Student: This site has a loop arginine lying beside a helix rich in greasy side chains. The target is a BON domain-containing protein from Paracoccaceae, possibly just one domain of it: MKKPIETPRNPMAAAPVNPPLVQPTDSALTGRVRQAIDGDGRLAGQNVTVAVRQGCVMLTGAVSKEFLRLLADARAGGVPGVLVVMNQLGVLQEGPMRQGPV

The starting binder is a nanobody, numbered sequentially along its chain rather than by an antibody scheme: QVQLVESGGGLVQPGGSLRLSCAASGFTFSDYDFNWYRQVPGQGLEWVTSILNDGLVLYADSVKGRFTVSRDNPKSTVSLQMNSLKPEDTGVYYCMAETEADVDIEHWGQGTQVTVSS

In silico complex, binder last:
């Protein structure tokens, strides 16, 4: 746990002064997050849109179950270089689990 | 043949604890994700928690901080420790197994009754 405490995140990349920084670009990080989500077969066919800005990942769209919303969040947050995940996914409640066991 | 057998349910007072167990056989346990669902009277099935084959755990908001799921791959068992139980936790708890390679196939146990009542 390096930095994040309960405090709001500063836009830490707001003032670069051309130092030799080792940071992924937003485009590179977007690709890694996209791959982490696409690599999980349980998320296949779900409407998850990824946007990245300065290490902040925003997830938008909709998934069919709350479990999937949390799974997408966890997969995105596990990508190196992600500082925070803003999970704005909706959950479509149409009762696909009425056909439980038996 | 795949079998899942839940156990550990019972009657408990609000604030109490129970530990559910799901014994699995008939497949390579470590390849599967395991899920707990509960059937609450009047609401159908509700997802409670999952533990994925890589060890990632996820909890519904209604149980986070009170329930802990774990798996023991050598013993082919999944456990659900339920603390600070509330009357709204009452229901039949089902263990369900699936693999991300074939999410259309769900293996369900027969369920175990949990009743939280004063």
């Amino acid at each position: 746990m390096k930095k994040p405490i309960e405090t709001p995140r500063n836009p830490m990349a707001a003032a670069p002064v051309n130092p030799p920084l080792v940071q992924p670009t937003d485009s590179a990080l977007t690709g890694r997050v996209r791959q982490a989500i696409d690599g999980d077969g349980r998320l296949a066919g779900q409407n998850v849109t990824v946007a990245v800005r300065q290490g902040c990942v925003m997830l938008t769209g909709a998934v069919s179950k709350e479990f999937l919303r949390l799974l997408a969040d966890a997969r995105a947050g596990g990508v190196p270089g992600v500082l925070v995940v803003m999970n704005q996914l909706g959950v479509l409640q149409e009762g696909p689990m009425r056909q439980g066991p038996v | 043949q795949v079998q899942l057998v839940e156990s550990g349910g019972g009657l408990v007072q609000p604030g109490g604890s129970l530990r559910l167990s799901c014994a699995a056989s008939g497949f390579t346990f470590s390849d599967y994700d395991f899920n707990w669902y509960r059937q609450v009277p009047g609401q159908g099935l509700e997802w409670v928690t999952s533990i994925l084959n890589d060890g990632l755990v996820l909890y519904a908001d209604s149980v986070k901080g009170r329930f802990t799921v774990s798996r023991d791959n050598p013993k082919s068992t999944v456990s659900l420790q339920m603390n600070s139980l509330k009357p709204e936790d009452t229901g039949v708890y089902y263990c369900m197994a699936e693999t991300e390679a074939d999410v259309d196939i769900e293996h369900w146990g027969q369920g175990t009754q949990v009743t939280v009542s004063s």

How does it sit?

Tutor: Every structure and binding verdict here comes from computation, not experiment. That arginine, the target's Arg42, forms a salt bridge with binder Asp33 in CDR1. Binder Trp47, Ser50 and Leu58 cover the helix around target Phe67, while binder Asp54 pairs with target Arg75.

Student: What happens with the CDR3 swaps E98D/D104E in the nanobody?

Tutor: This candidate outperforms the start in silico and becomes the current lead. Both swaps keep the negative charge and alter only reach. Neither old residue has a steady contact, nor does the new Asp98, and Glu104 merely grazes target Gln99. The contacts don't explain the gain.

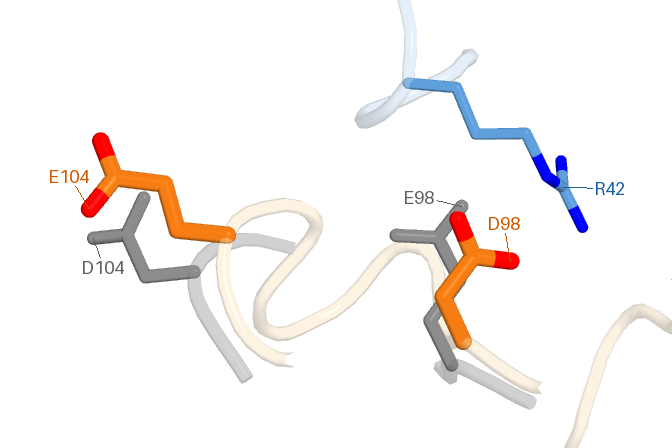
D104E and E98D near target Arg42, with old side chains gray, new ones orange and target residues blue. Dashes in these pictures mark polar contacts in a single prediction; only those that persist from model to model count as bonds in the text.

Student: What about L58T/E100L?

Tutor: It is far less likely to bind, by the model, and has no reliable pose. In the current lead, CDR2's Leu58 covers target Phe67, Leu70 and Leu71. CDR3's Glu100 pairs with target Arg42 and hydrogen-bonds to the Gly41 backbone. Threonine offers less greasy surface and leucine has no charge, so either loss could matter.

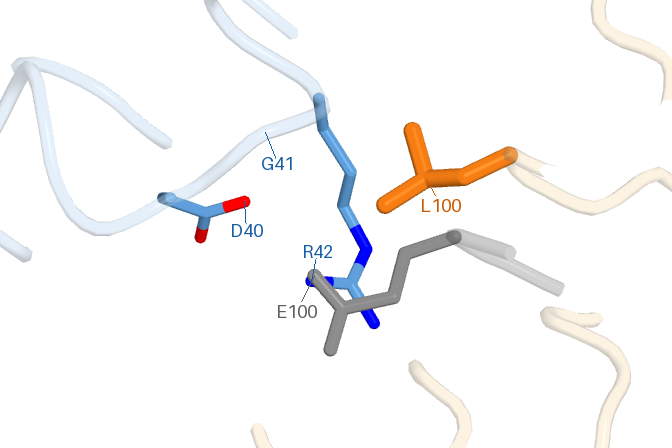
E100L beside target Asp40, Gly41 and Arg42.

Student: And D33N/L52M/Y59R?

Tutor: That is predicted to be severely damaging, and no placement is trustworthy. Asparagine cannot keep Asp33's salt bridge to target Arg42. Methionine replaces the branched Leu52 of CDR2, which rests on target Arg42 and Phe67, while Tyr59 only brushes target Leu70. The lost charge is a plausible cause, but nothing isolates it.

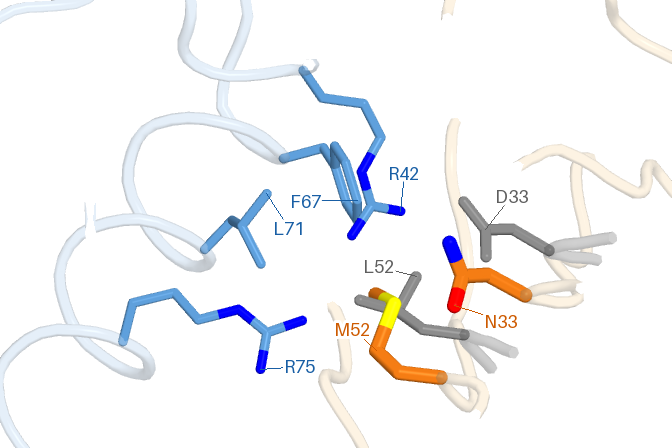
L52M and D33N with target Arg42, Phe67, Leu71 and Arg75.

Student: How does L52E/D54K/V103Y fare?

Tutor: It underperforms badly in silico, without a settled pose. Glutamate puts charge into Leu52's nonpolar niche, and lysine turns CDR2's partner for target Arg75 into a like charge. Tyrosine adds bulk where CDR3's Val103 lies against target Arg42. Any of these might upset the fit.

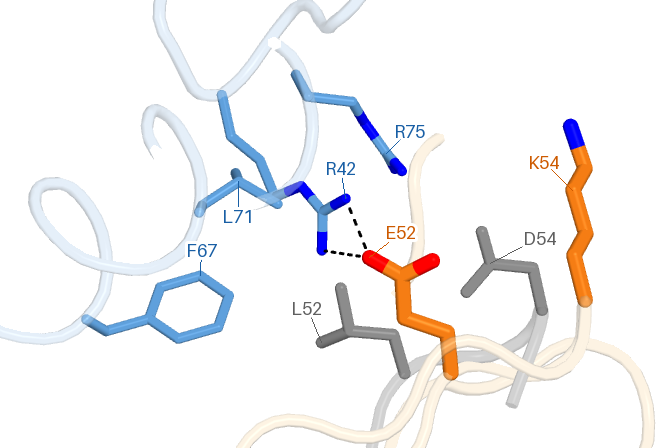
L52E and D54K with target Arg42, Phe67, Leu71 and Arg75.

Student: What does S50Y/D54P do?

Tutor: It is computed to be highly unfavorable, leaving the pose uncertain. CDR2's small Ser50 sits directly against target Phe67, where a tyrosine ring may not fit. Proline removes Asp54's salt bridge to target Arg75 and also constrains the loop backbone.

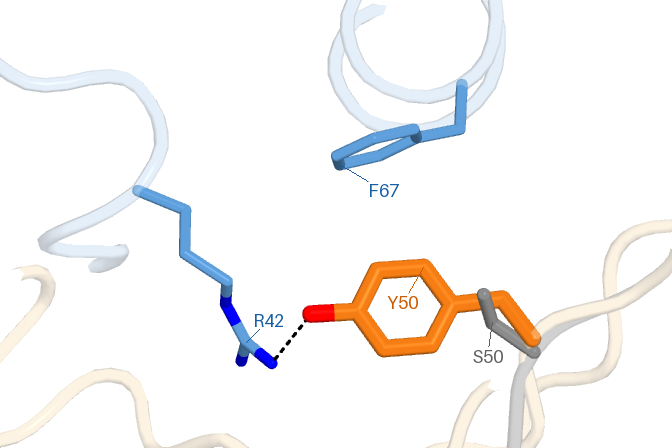
S50Y next to target Arg42 and Phe67.

Student: Then D33F/L58G?

Tutor: By the model, it is much less likely to bind. Phe33 lies against target Arg42 and Phe67 but has no salt bridge, and Gly58 retains just a glancing touch on target Leu70. The nanobody shifts: Trp47 leaves target Phe67, and Leu52 and Asn53 leave target Arg42. New links, including some from CDR3 to target Lys65, apparently cannot compensate.

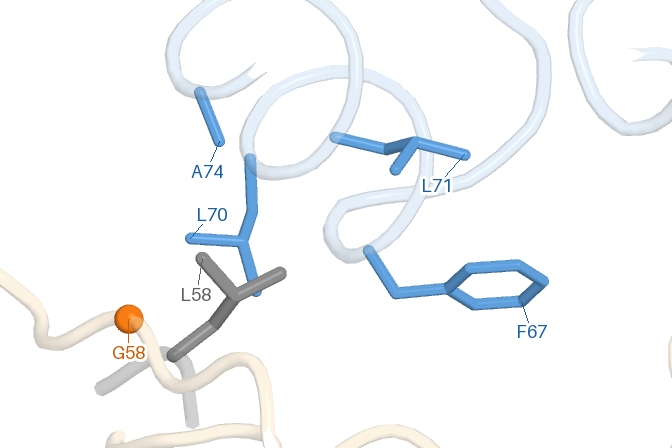
L58G facing target Phe67, Leu70, Leu71 and Ala74.

Student: What is the verdict on N53K/E106R?

Tutor: Very damaging, the prediction says, with no dependable pose. CDR2's Asn53 hydrogen-bonds to target Arg42, and CDR3's Glu106 lies loosely by target Lys65, Arg98 and Gln99. Both swaps bring positive charge toward positive residues, so repulsion is a reasonable guess.

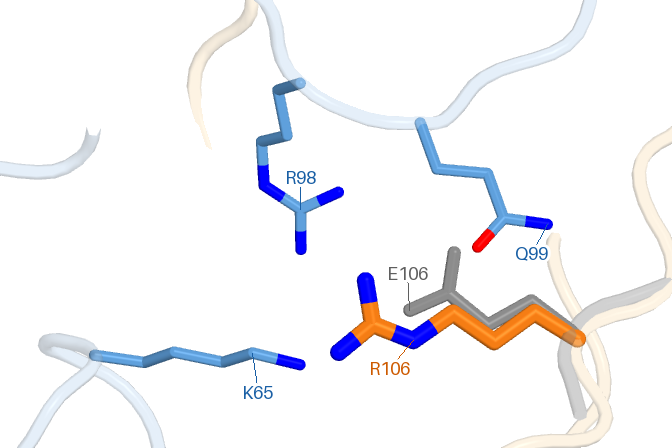
E106R overlaid on the earlier design's pose, with target Lys65, Arg98 and Gln99.

Student: And L52E/D54Q?

Tutor: This falls far below the current lead in silico, and its placement is unresolved. Glutamine avoids a like charge but still gives up the salt bridge to target Arg75. Glu52 might seem a partner for target Arg42, yet it replaces leucine's packing there and on Phe67. Milder chemistry at binder position 54 brings no rescue.

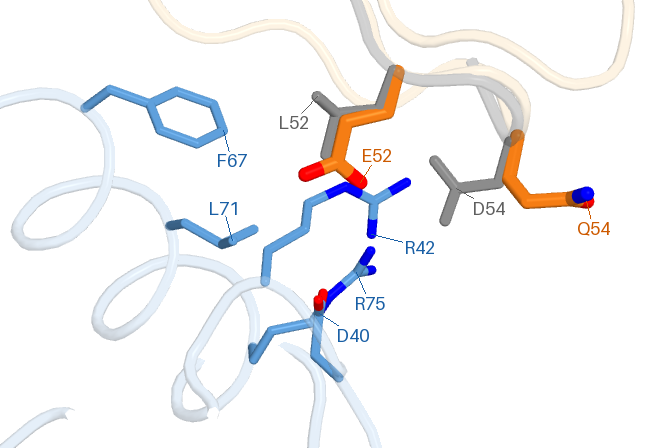
L52E and D54Q overlaid on the earlier design's pose, with target Asp40, Arg42, Phe67, Leu71 and Arg75.

Student: How about S50V/V103I?

Tutor: The pair is predicted to be advantageous and becomes the current lead. Val50 keeps serine's contact with target Phe67, using a compact nonpolar side chain suited to the ring. Ile103 still lies on target Arg42, now reaches Leu68, and makes a backbone hydrogen bond to Lys65. Binder Asp98 gains a salt bridge to that lysine, although binder Leu52 and Leu58 leave target Phe67 and Leu56 leaves target Ala74. Modest nonpolar growth seems to help, but the credit can't be divided.

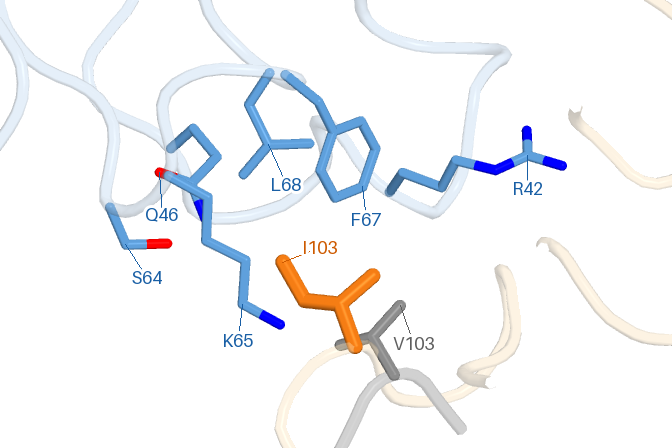
V103I among target Arg42, Gln46, Ser64, Lys65, Phe67 and Leu68.

Student: What comes of L58R/E106Q?

Tutor: It is computed to be strongly unfavorable, with no convincing pose. In the current lead, Glu106 forms salt bridges with target Lys65 and Arg98, which neutral glutamine cannot do. Arginine meanwhile puts charge where Leu58 covers target Leu70 and Leu71. Both look like chemical mismatches.

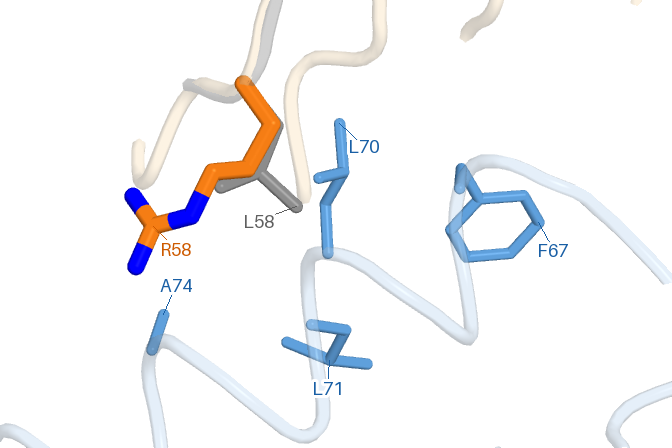
L58R overlaid on the earlier design's pose, with target Phe67, Leu70, Leu71 and Ala74.

Student: And L58Y/E100R?

Tutor: This candidate underperforms in silico. Tyr58 keeps the contacts with target Leu70 and Leu71 and adds Ala74, so a ring can fit. Arg100 pairs with target Asp40, a like charge for the old glutamate. However, it loses the hydrogen bond to target Gly41 and faces Arg42 with a positive charge. That trade may be the cost, though tyrosine isn't tested alone.

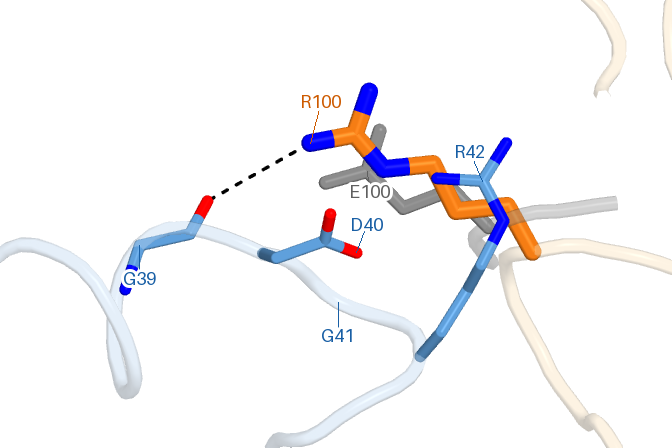
E100R beside target Gly39, Asp40, Gly41 and Arg42.

Student: Where does L52R/L56E land?

Tutor: Far behind: the model finds it much less likely to bind and cannot place it reliably. Arginine replaces a leucine resting on target Arg42, inviting repulsion. CDR2's Leu56 only skims target Leu71 and Arg75, and any attraction between glutamate and that arginine fails to save the candidate.

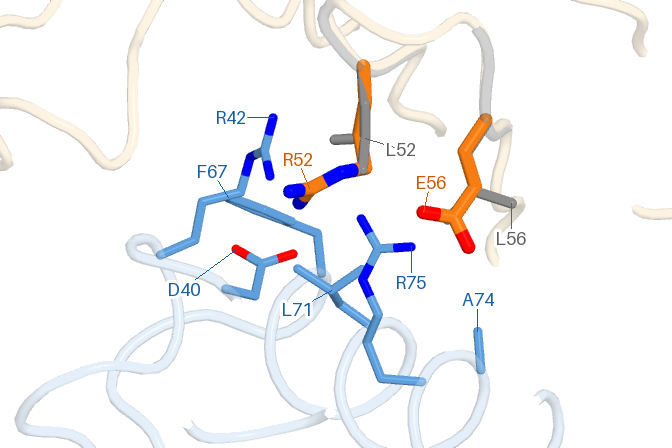
L52R and L56E overlaid on the earlier design's pose, with target Asp40, Arg42, Phe67, Leu71, Ala74 and Arg75.

Student: What about E100W/I103T?

Tutor: Those swaps are predicted to be heavily damaging. Trp100 still lies against target Gly41 and Arg42 but makes neither the hydrogen bond nor the salt bridge. The smaller, polar Thr103 holds none of isoleucine's contacts steadily, and the pose moves. Bulk alone seems a poor substitute for these CDR3 interactions.

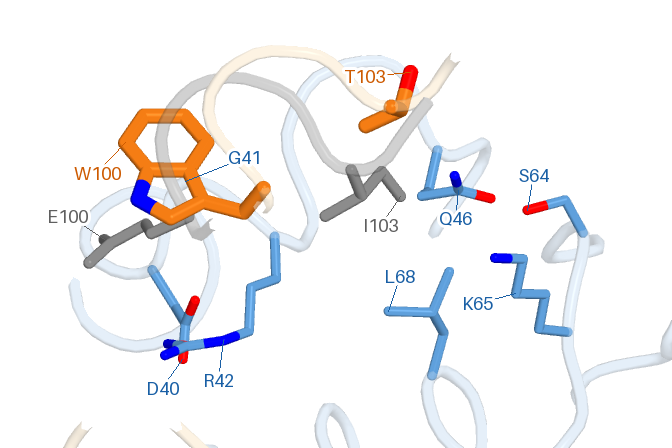
E100W and I103T with target Asp40, Gly41, Arg42, Gln46, Ser64, Lys65 and Leu68.

Student: And L56E/L58R together?

Tutor: They underperform by a wide margin in silico, yielding no credible pose. Two CDR2 leucines become charged beside the target's Leu70 and Leu71. Covering that greasy patch would probably mean stripping water from charged groups, which is costly.

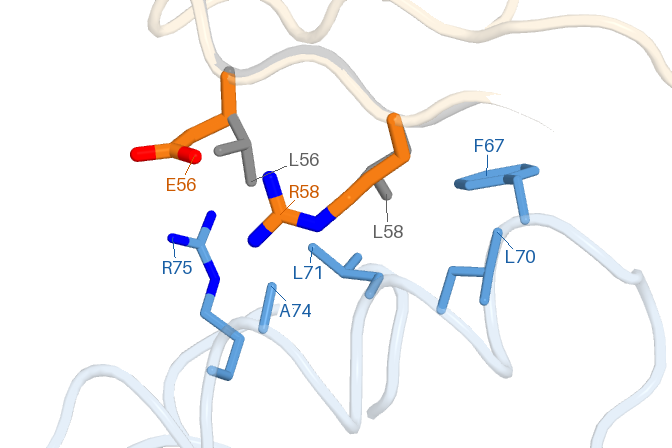
L58R and L56E overlaid on the earlier design's pose, with target Phe67, Leu70, Leu71, Ala74 and Arg75.

Student: How does N53D/E104D compare?

Tutor: It is predicted to be tolerated, scoring about level, so the current lead stays. Asp53 turns a hydrogen bond with target Arg42 into a salt bridge, while Asp104 loses a faint touch on target Ser64. That arginine already pairs with binder Asp33 and Glu100, so another acid may add little, or the two swaps may offset each other.

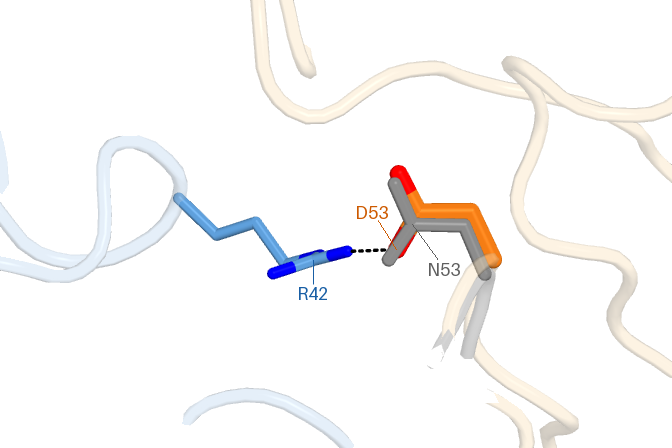
N53D next to target Arg42.

Student: What happens with L56F/T99S/I105T?

Tutor: This candidate is computed to be favorable and takes over as the current lead. Where leucine only skimmed the helix, Phe56 lies on target Leu71 and Ala74. CDR3 positions 99 and 105 have no steady contact before or after, yet nearby Asp98 and Ile103 now reach target Phe67. The ring's broader nonpolar face is the most visible explanation, though the other swaps could help by adjusting the loop.

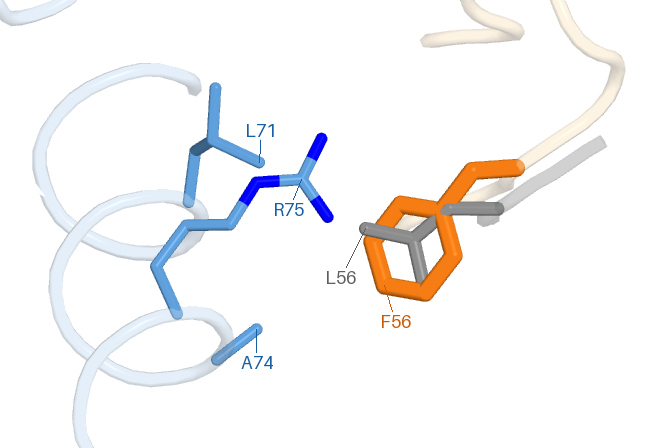
L56F with target Leu71, Ala74 and Arg75.

Student: And E100I/I103V?

Tutor: It is less likely to bind, by the model. Ile100 touches target Arg42 but forfeits the salt bridge and the hydrogen bond to Gly41. Val103 keeps its contact with target Arg42 and its backbone bond to Lys65, but no longer reaches Phe67 or Leu68. Binder Glu106 gains a salt bridge to target Arg98, which appears insufficient.

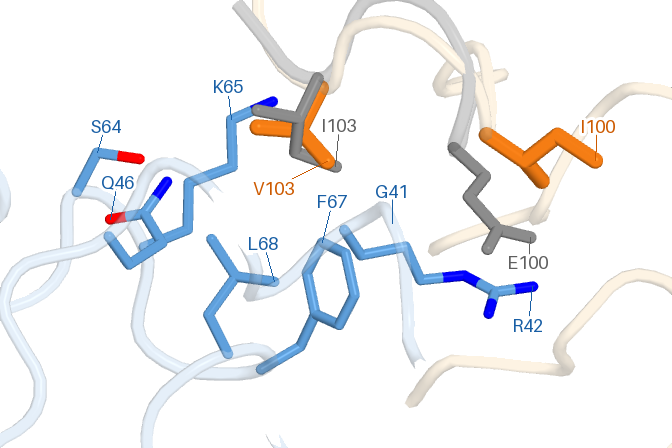
I103V and E100I with target Gly41, Arg42, Gln46, Ser64, Lys65, Phe67 and Leu68.

Student: Which design comes out best overall?

Tutor: The one carrying E98D/D104E, S50V/V103I and L56F/T99S/I105T. It far outperforms the start in silico, with a confidently predicted interface: QVQLVESGGGLVQPGGSLRLSCAASGFTFSDYDFNWYRQVPGQGLEWVTVILNDGFVLYADSVKGRFTVSRDNPKSTVSLQMNSLKPEDTGVYYCMADSEADIETEHWGQGTQVTVSS

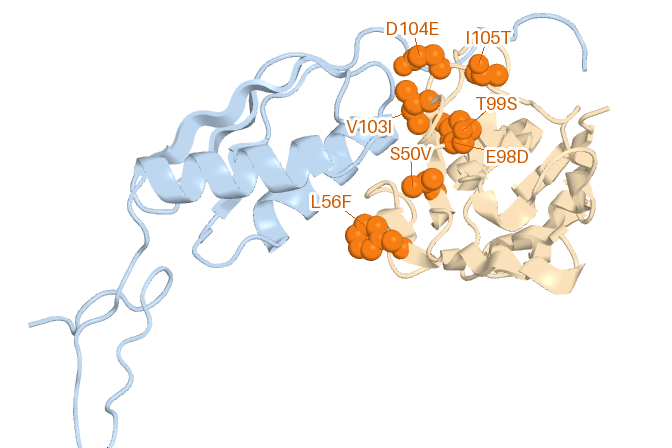
The final complex, with the target pale blue, the binder pale orange and side chains that differ from the start as orange spheres.

Student: So what does this target want from a binder?

Tutor: The predictions favor acidic and polar partners around target Arg42: binder Asp33 and Glu100, plus asparagine or aspartate at 53, with Leu52 alongside. They also favor acids at binder positions 98 and 106 for target Lys65. Asp54 seems worth keeping, although its early salt bridge to target Arg75 is not among the final contacts.

For the target's helix, from Phe67 to Ala74, they favor nonpolar cover: framework Trp47, compact Val50, aromatic Phe56, Leu58, and Ile103, which also reaches target Arg42. Binder Leu45 and Trp108 rest on target Gly95 and Pro96, but no swap tests them.

They disfavor removing the acids at binder positions 33, 100 and 106, adding positive charge near the target's basic residues, placing charge at 52, 56 or 58, shrinking 58 or 103, and putting tyrosine at 50 or 103. Since every candidate combines swaps, each single-position preference remains an inference.